# Mutating a minibinder against a phage coil-containing protein

The target is a coil-containing protein, or possibly one domain of it, from an unclassified Caudoviricetes phage.

Target: MKMSDVFDGEVIQDGDTILANGYGELADFSGYKKEARYVAHAVNSHDKLTDINKKLLVALCDIQGMCIGDIAMGYKLDPESIGMMIYEATGMTHPELSAKLNQEGEG

The starting binder has 63 residues and meets the target with two helices.

Starting binder: NEEELEELRYKKFRTLYAMEQLKALKKIFGENNPQIKKAIDDILEILEKYVKKLEEEIKEAEQ

Modelled complex:
Amino acid sequence: MKMSDVFDGEVIQDGDTILANGYGELADFSGYKKEARYVAHAVNSHDKLTDINKKLLVALCDIQGMCIGDIAMGYKLDPESIGMMIYEATGMTHPELSAKLNQEGEG
Amino acid sequence: NEEELEELRYKKFRTLYAMEQLKALKKIFGENNPQIKKAIDDILEILEKYVKKLEEEIKEAEQ
Repeated sequence: MKMSDVFDGEVIQDGDTILANGYGELADFSGYKKEARYVAHAVNSHDKLTDINKKLLVALCDIQGMCIGDIAMGYKLDPESIGMMIYEATGMTHPELSAKLNQEGEG
Repeated sequence: NEEELEELRYKKFRTLYAMEQLKALKKIFGENNPQIKKAIDDILEILEKYVKKLEEEIKEAEQ
């Protein structure tokens, strides 16, 4: 189940509340603004990660096919193409992927 | 022949670099997605064999 199946559009923070774009208030955290911020972020991040996983799986299938085809035809592989296809699918380079692994603690 | 040897060594290096990108990707996206993990492992297996092939070509060129 995607979060977008439950909420229409992005969930946004407005002070102590969170809102569904176009539908109004979803929750009121009354005095707990930091918690409202984290909840909105978690909801919005879930659908983005699911979409990235789908795009990545398609790209990985394409990469595998390219590698098999190149080898079968006697061509040398093009390793830079692998990196570009990963970047097109995820929006992240290798340094950015490493930074994501160390992203914990960002407040 | 020397140009060919350096081209082979560079290709080996870039292939190993791509394999490291795939390993990082597996850690980020593969722990909770078995389809992504398997897809990456299948590609890594292909690339490992390719590196071994490059190593043999390098040895032949070094003669």

The site spans the target's helical residues from I52 to I71 and from P79 to E104, plus the intervening loop around K76 and L77. Every structure here, like every gain, loss or tie, is computed rather than measured. Each step mutates the reference, the best binder so far, and mutations always refer to binder residues.

## N33K/I43V/Y50A

Q: N33 grazes target N53, I43 lies against target L60, I63 and Q64, and Y50 against target L77. Is this variant going to bind worse?

A: Yes, far worse, by prediction. K33 meets N53 and A50 touches Y75 and L77, but V43 loses L60. The shorter valine may underfill this greasy patch.

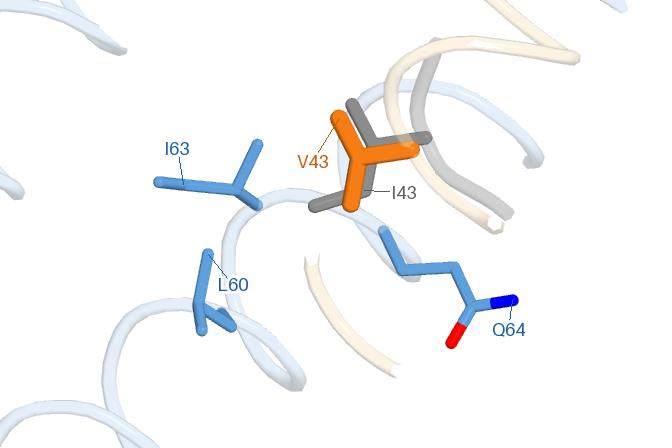
I43V beside target L60, I63 and Q64, with the old side chain gray, the new one orange and target residues blue. Throughout, dashed lines are the polar contacts of just the one model drawn; the text goes by what most predictions agree on, which may be fewer bonds.

## K23N/Y50E

Q: K23 has no lasting partner, while Y50 rests on target L77. Does this pair sacrifice binding strength?

A: No, predicted strength improves, and this becomes the reference. N23 stays unengaged and E50 keeps L77. Binder E20 gains target H94, and binder I46 trades target I68 for C67. These shifts offer no clear explanation.

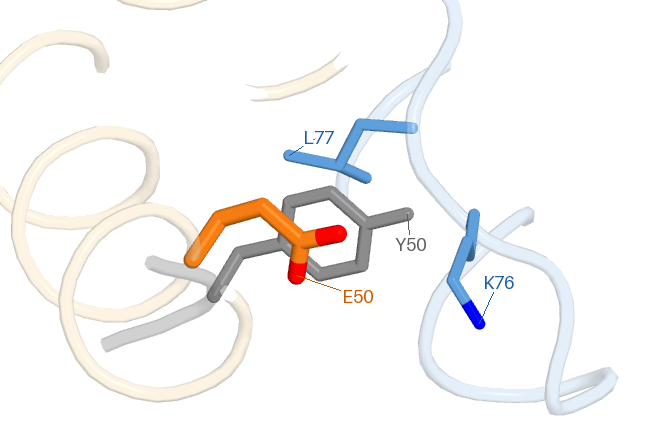
Y50E beside target K76 and L77.

## Q21S/L25F/A39L/I43Q

Q: Q21 touches target H94, L25 meets target L56, I86 and L97, and A39 and I43 share target L60. Could these mutations tighten the hold?

A: No, the predicted hold is far looser, and the binder cannot be placed reliably. Extra bulk at 25 and 39, or a polar amide at 43, may disrupt the hydrophobic fit.

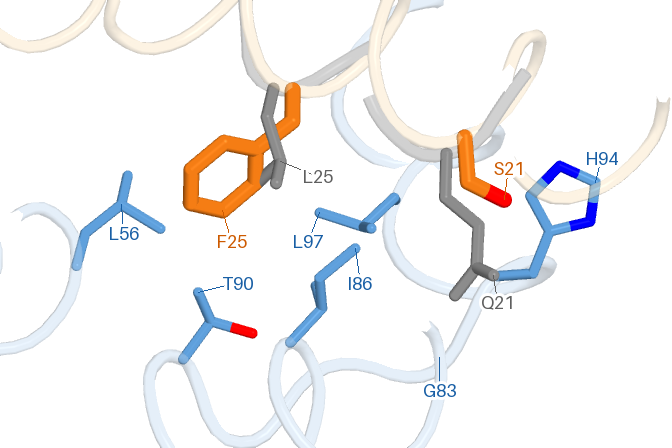
L25F and Q21S overlaid on the reference pose, with target L56, I86, H94 and L97.

## I28A/I43V/L47Y

Q: I28 lies against target L97, K100 and L101, I43 against target L60, I63 and Q64, and L47 against target I82. Would this trio strengthen the grip?

A: No, the modelled grip weakens greatly, and no dependable arrangement emerges. Trimming two hydrophobic side chains while enlarging another plausibly spoils the fit.

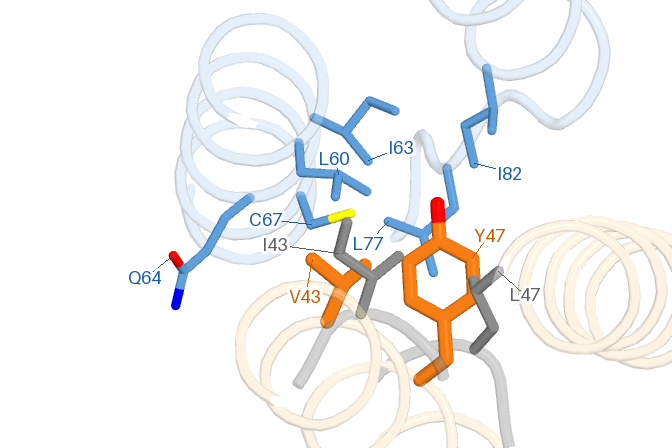
I43V and L47Y among target L60, I63, Q64, L77 and I82.

## K11F/Y17R/N33Q

Q: K11 hydrogen-bonds to target L77's backbone, Y17 hydrogen-bonds to target H94, and N33 brushes target N53. What is the effect on binding?

A: Neutral, as computed, so the reference stays. F11 covers L77 and P79, R17 forms a salt bridge with E80, and Q33 hydrogen-bonds to N53. Losses, including the bridge from binder E57 to target K76, may cancel these gains.

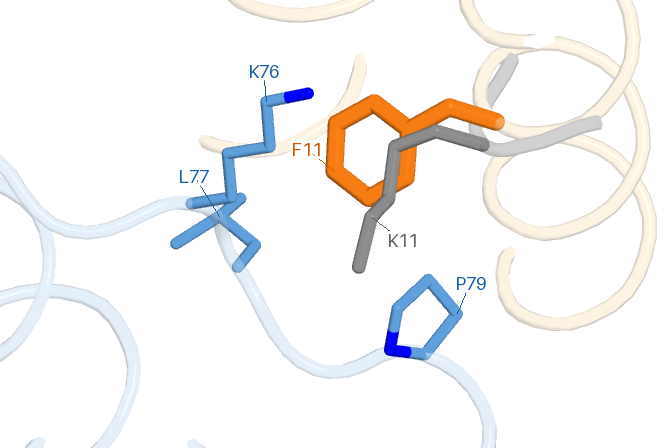
K11F beside target K76, L77 and P79.

## Y17D/A24V/L25V

Q: Y17 bonds to target H94, A24 hardly reaches target L97 and L101, and L25 meets target L56, I86 and L97. How would these mutations change engagement?

A: They strengthen predicted engagement and are carried forward. D17 only skims H94, V24 settles against L97 and L101, and V25 keeps just L56. Binder F29 gains target T90. Shifting bulk from 25 to 24 may seat the helix better, though no mutation is tested alone.

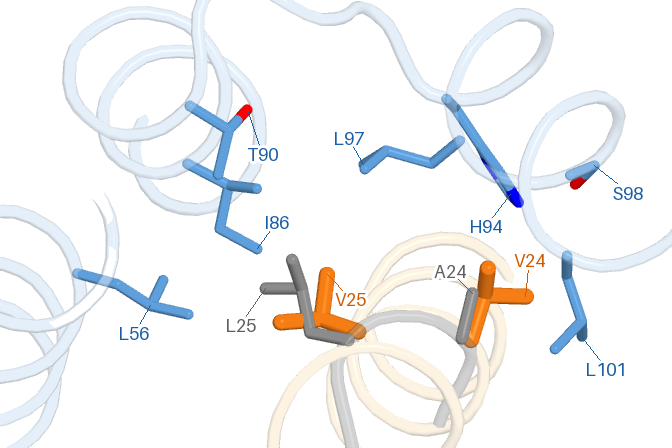
L25V and A24V near target L56, I86, L97 and L101.

## L8I/A18Q/F29M/Q35R

Q: L8 brushes target K76, A18 touches target P79 and I82, F29 covers target I52, L56 and T90, and Q35 meets target L57. Will this variant bind worse?

A: Yes, it is expected to. I8 disengages, Q18 adds a hydrogen bond to G83's backbone, R35 keeps L57, and M29 loses I52. Flexible methionine may fill this hydrophobic spot less well than a ring.

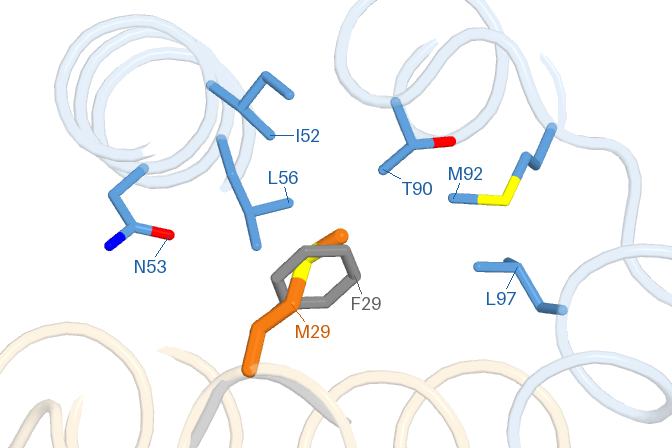
F29M near target I52, L56 and T90.

## I28L/Q35E

Q: I28 contacts target L97, K100 and L101, and Q35 contacts target L57. Does this pair cost binding strength?

A: No, predicted strength is about preserved, and the reference stands. Both replacements keep their partners, although binder F29 loses target T90. Leucine apparently offers much the same nonpolar surface as isoleucine.

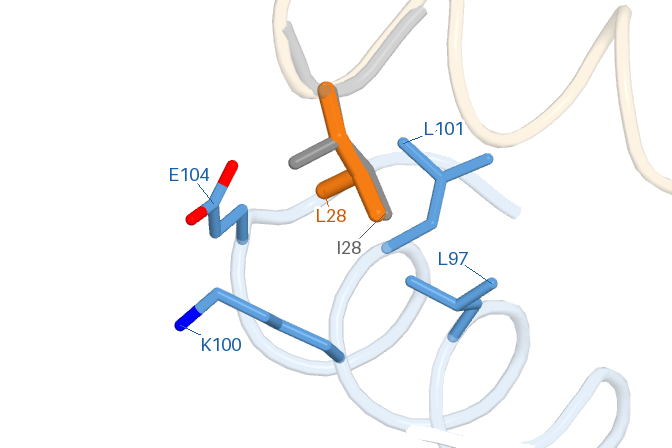
I28L beside target L97, K100 and L101.

## R14H/I28Q/F29G/N33H

Q: R14 forms a salt bridge with target E80, I28 and F29 cover hydrophobic residues including target L97 and L56, and N33 grazes target N53. Could this set hold tighter?

A: No, the computed hold is much looser, with no trustworthy placement. Losing a full positive charge and two hydrophobic anchors probably removes too much at once.

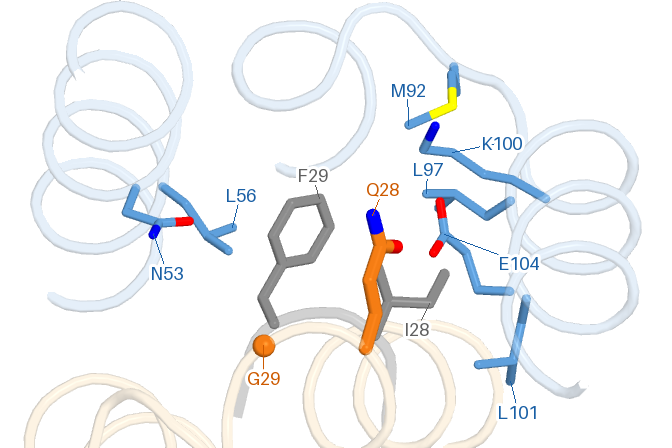
I28Q and F29G near target L56, M92, L97 and L101.

## E20H/V25F/F29M/I43M

Q: E20 touches target H94, V25 and F29 share target L56, and I43 meets target L60, I63 and Q64. Would these mutations strengthen the grip?

A: No, the predicted grip is far weaker. H20 only brushes H94, M43 keeps its partners, and F25 spreads to L60, I86 and T90, while M29 almost disengages. Binder K11 loses its backbone bond to target L77. The ring at 25 may wedge the helix out of position.

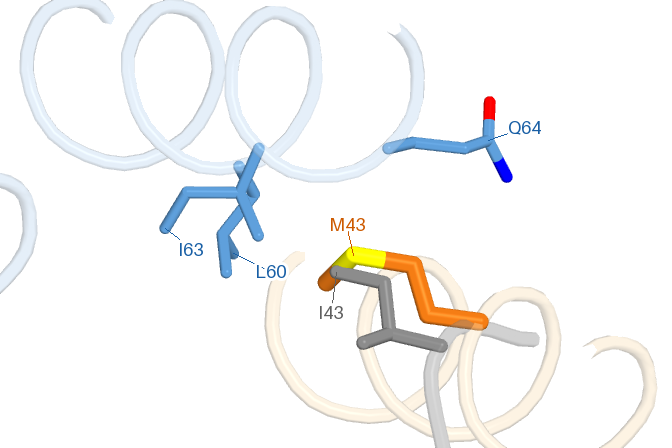
I43M beside target L60, I63 and Q64.

## K11M/T15A/I28L/E57K

Q: K11 bonds to target L77's backbone, T15 skims target P79, I28 meets target L97, K100 and L101, and E57 pairs with target K76. What is the effect on binding?

A: Positive, by prediction, making this the reference. M11 meets K76, A15 meets L77, L28 keeps its partners and K57 disengages. Target K76 also gains a salt bridge from binder E7 and contacts from binder Y10 and R14. Removing the positive charge at 11 may help this lysine settle against the first helix, though K11F brought no net gain in its earlier combination.

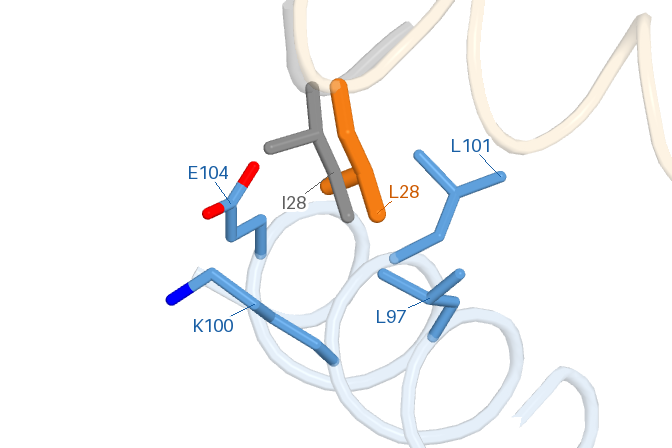
I28L with target L97, K100, L101 and E104.

## Q21Y/L28H

Q: Q21 hydrogen-bonds to target P79's backbone and touches target H94, while L28 meets target L97, K100 and L101. How would this pair change engagement?

A: It greatly weakens modelled engagement. Y21 spreads over I82, G83, I86, H94 and L97 but forfeits the hydrogen bond, and H28 trades L101 for M92. Tyrosine may crowd the interface, and histidine may be too polar for the leucines.

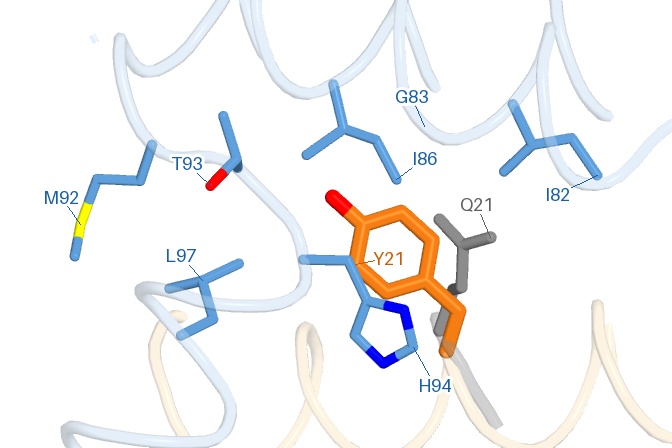
Q21Y among target I82, G83, I86, H94 and L97.

## R14G/D17A/V25L

Q: R14 forms salt bridges with target D78 and E80 and bonds to target L77's backbone. D17 touches target P79, and V25 meets target L56 and I86. Is this variant going to bind worse?

A: Yes, it is predicted to. A17 and L25 keep their partners, but G14 scarcely reaches the loop, and binder E7 loses target K76. The missing arginine is the likeliest cause, and glycine also tends to destabilize helices.

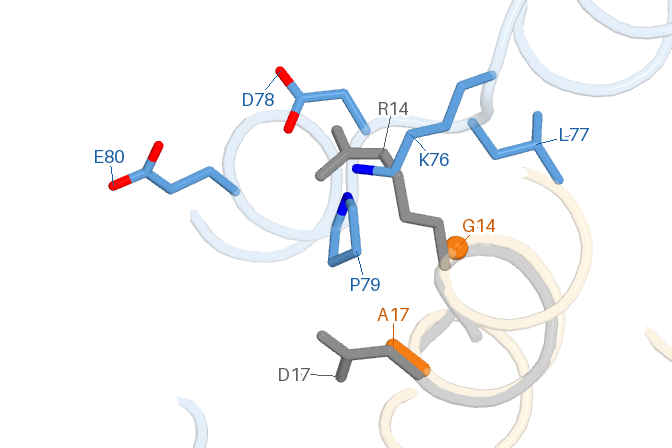
R14G and D17A beside target K76 through E80.

## E7R/R14M/E50D/K53L

Q: E7 pairs with target K76, R14 with target D78 and E80, and E50 and K53 touch target I71, the latter faintly. Does this set sacrifice strength?

A: Yes, a great deal of predicted strength. D50 hydrogen-bonds to Y75 and L53 rests on I71, but R7 has no partner and M14 offers only nonpolar contact with L77 and P79. The lost charge pairing probably outweighs the additions.

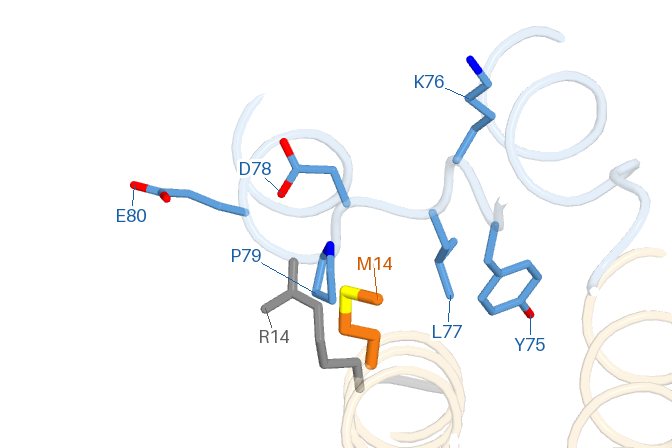
R14M beside target Y75 through E80.

## A18V/L28V

Q: A18 grazes target P79 and I82, and L28 meets target L97, K100 and L101. Could these valines tighten the hold?

A: No, the computed hold stays similar, so the reference remains. V18 sits more fully on P79 and I82, and V28 keeps its partners. Binder A15 and L47 both lose target L77, perhaps offsetting any gain.

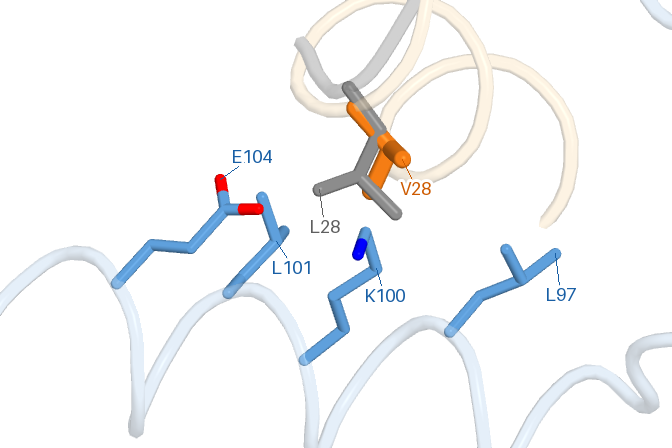
L28V beside target L97, K100 and L101.

## Y10M/D17A/A18N/L22Y

Q: Y10 rests on target K76 and D17 on target P79. A18 skims target P79 and I82, and L22 skims target L60 and I86. Would these mutations strengthen the grip?

A: No, the expected grip is much weaker. M10 disengages, A17 only brushes P79, N18 meets it, and Y22 reaches I63, I82 and I86. Binder E7 loses its bridge to target K76, and R14 its bonds to target L77 and D78. The new bulk may pry the helix from the loop.

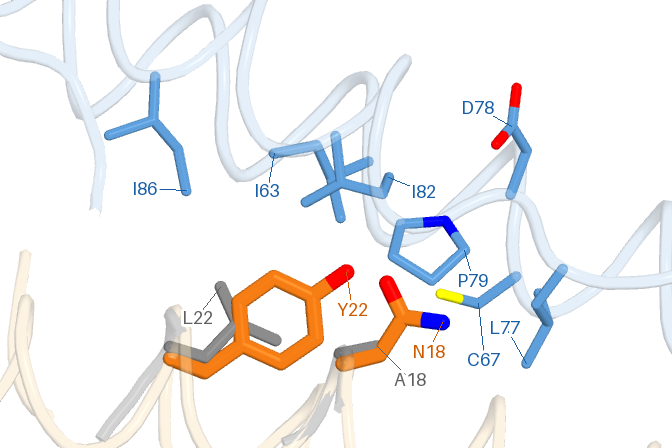
L22Y and A18N near target I63, P79, I82 and I86.

## What the target asks of a binder

The best design carries K11M/T15A/Y17D/K23N/A24V/L25V/I28L/Y50E/E57K. Its modelled interface is confident, and it is predicted to bind far better than the start.

Final binder: NEEELEELRYMKFRALDAMEQLNVVKKLFGENNPQIKKAIDDILEILEKEVKKLEEKIKEAEQ

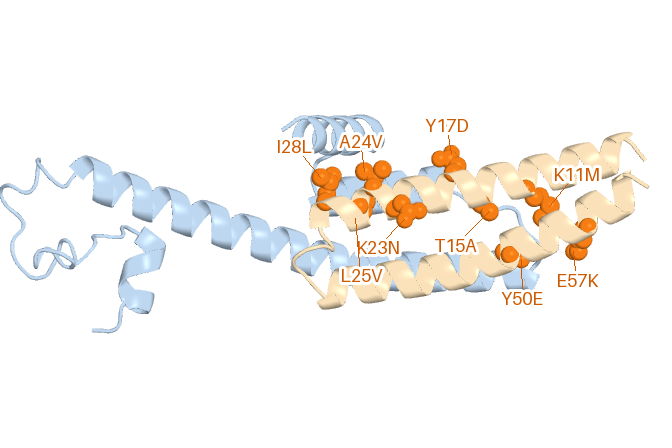
The final complex, with the target pale blue, the binder pale orange and the mutated side chains as orange spheres.

Because the mutations come in groups, lessons about single positions are inferences. Around the target's loop, the predictions favor complementary charge: binder R14 against target D78 and E80, and binder E7 against target K76, with Y10 and M11 alongside. Binder Q21 adds a hydrogen bond to target P79's backbone.

On the target's helices, they favor hydrophobic side chains of the appropriate size. That means valines at binder positions 24 and 25, leucine, isoleucine or valine at 28 against target L97 and L101, and F29 against target L56. From the second helix, I43 covers target L60 and I63, supported by the untested I36 and I40.

The predictions disfavor combinations that replace R14, F29 or I43, put alanine or a polar residue at 28, or introduce aromatic rings at 21, 22 or 25, even when those rings reach more of the target.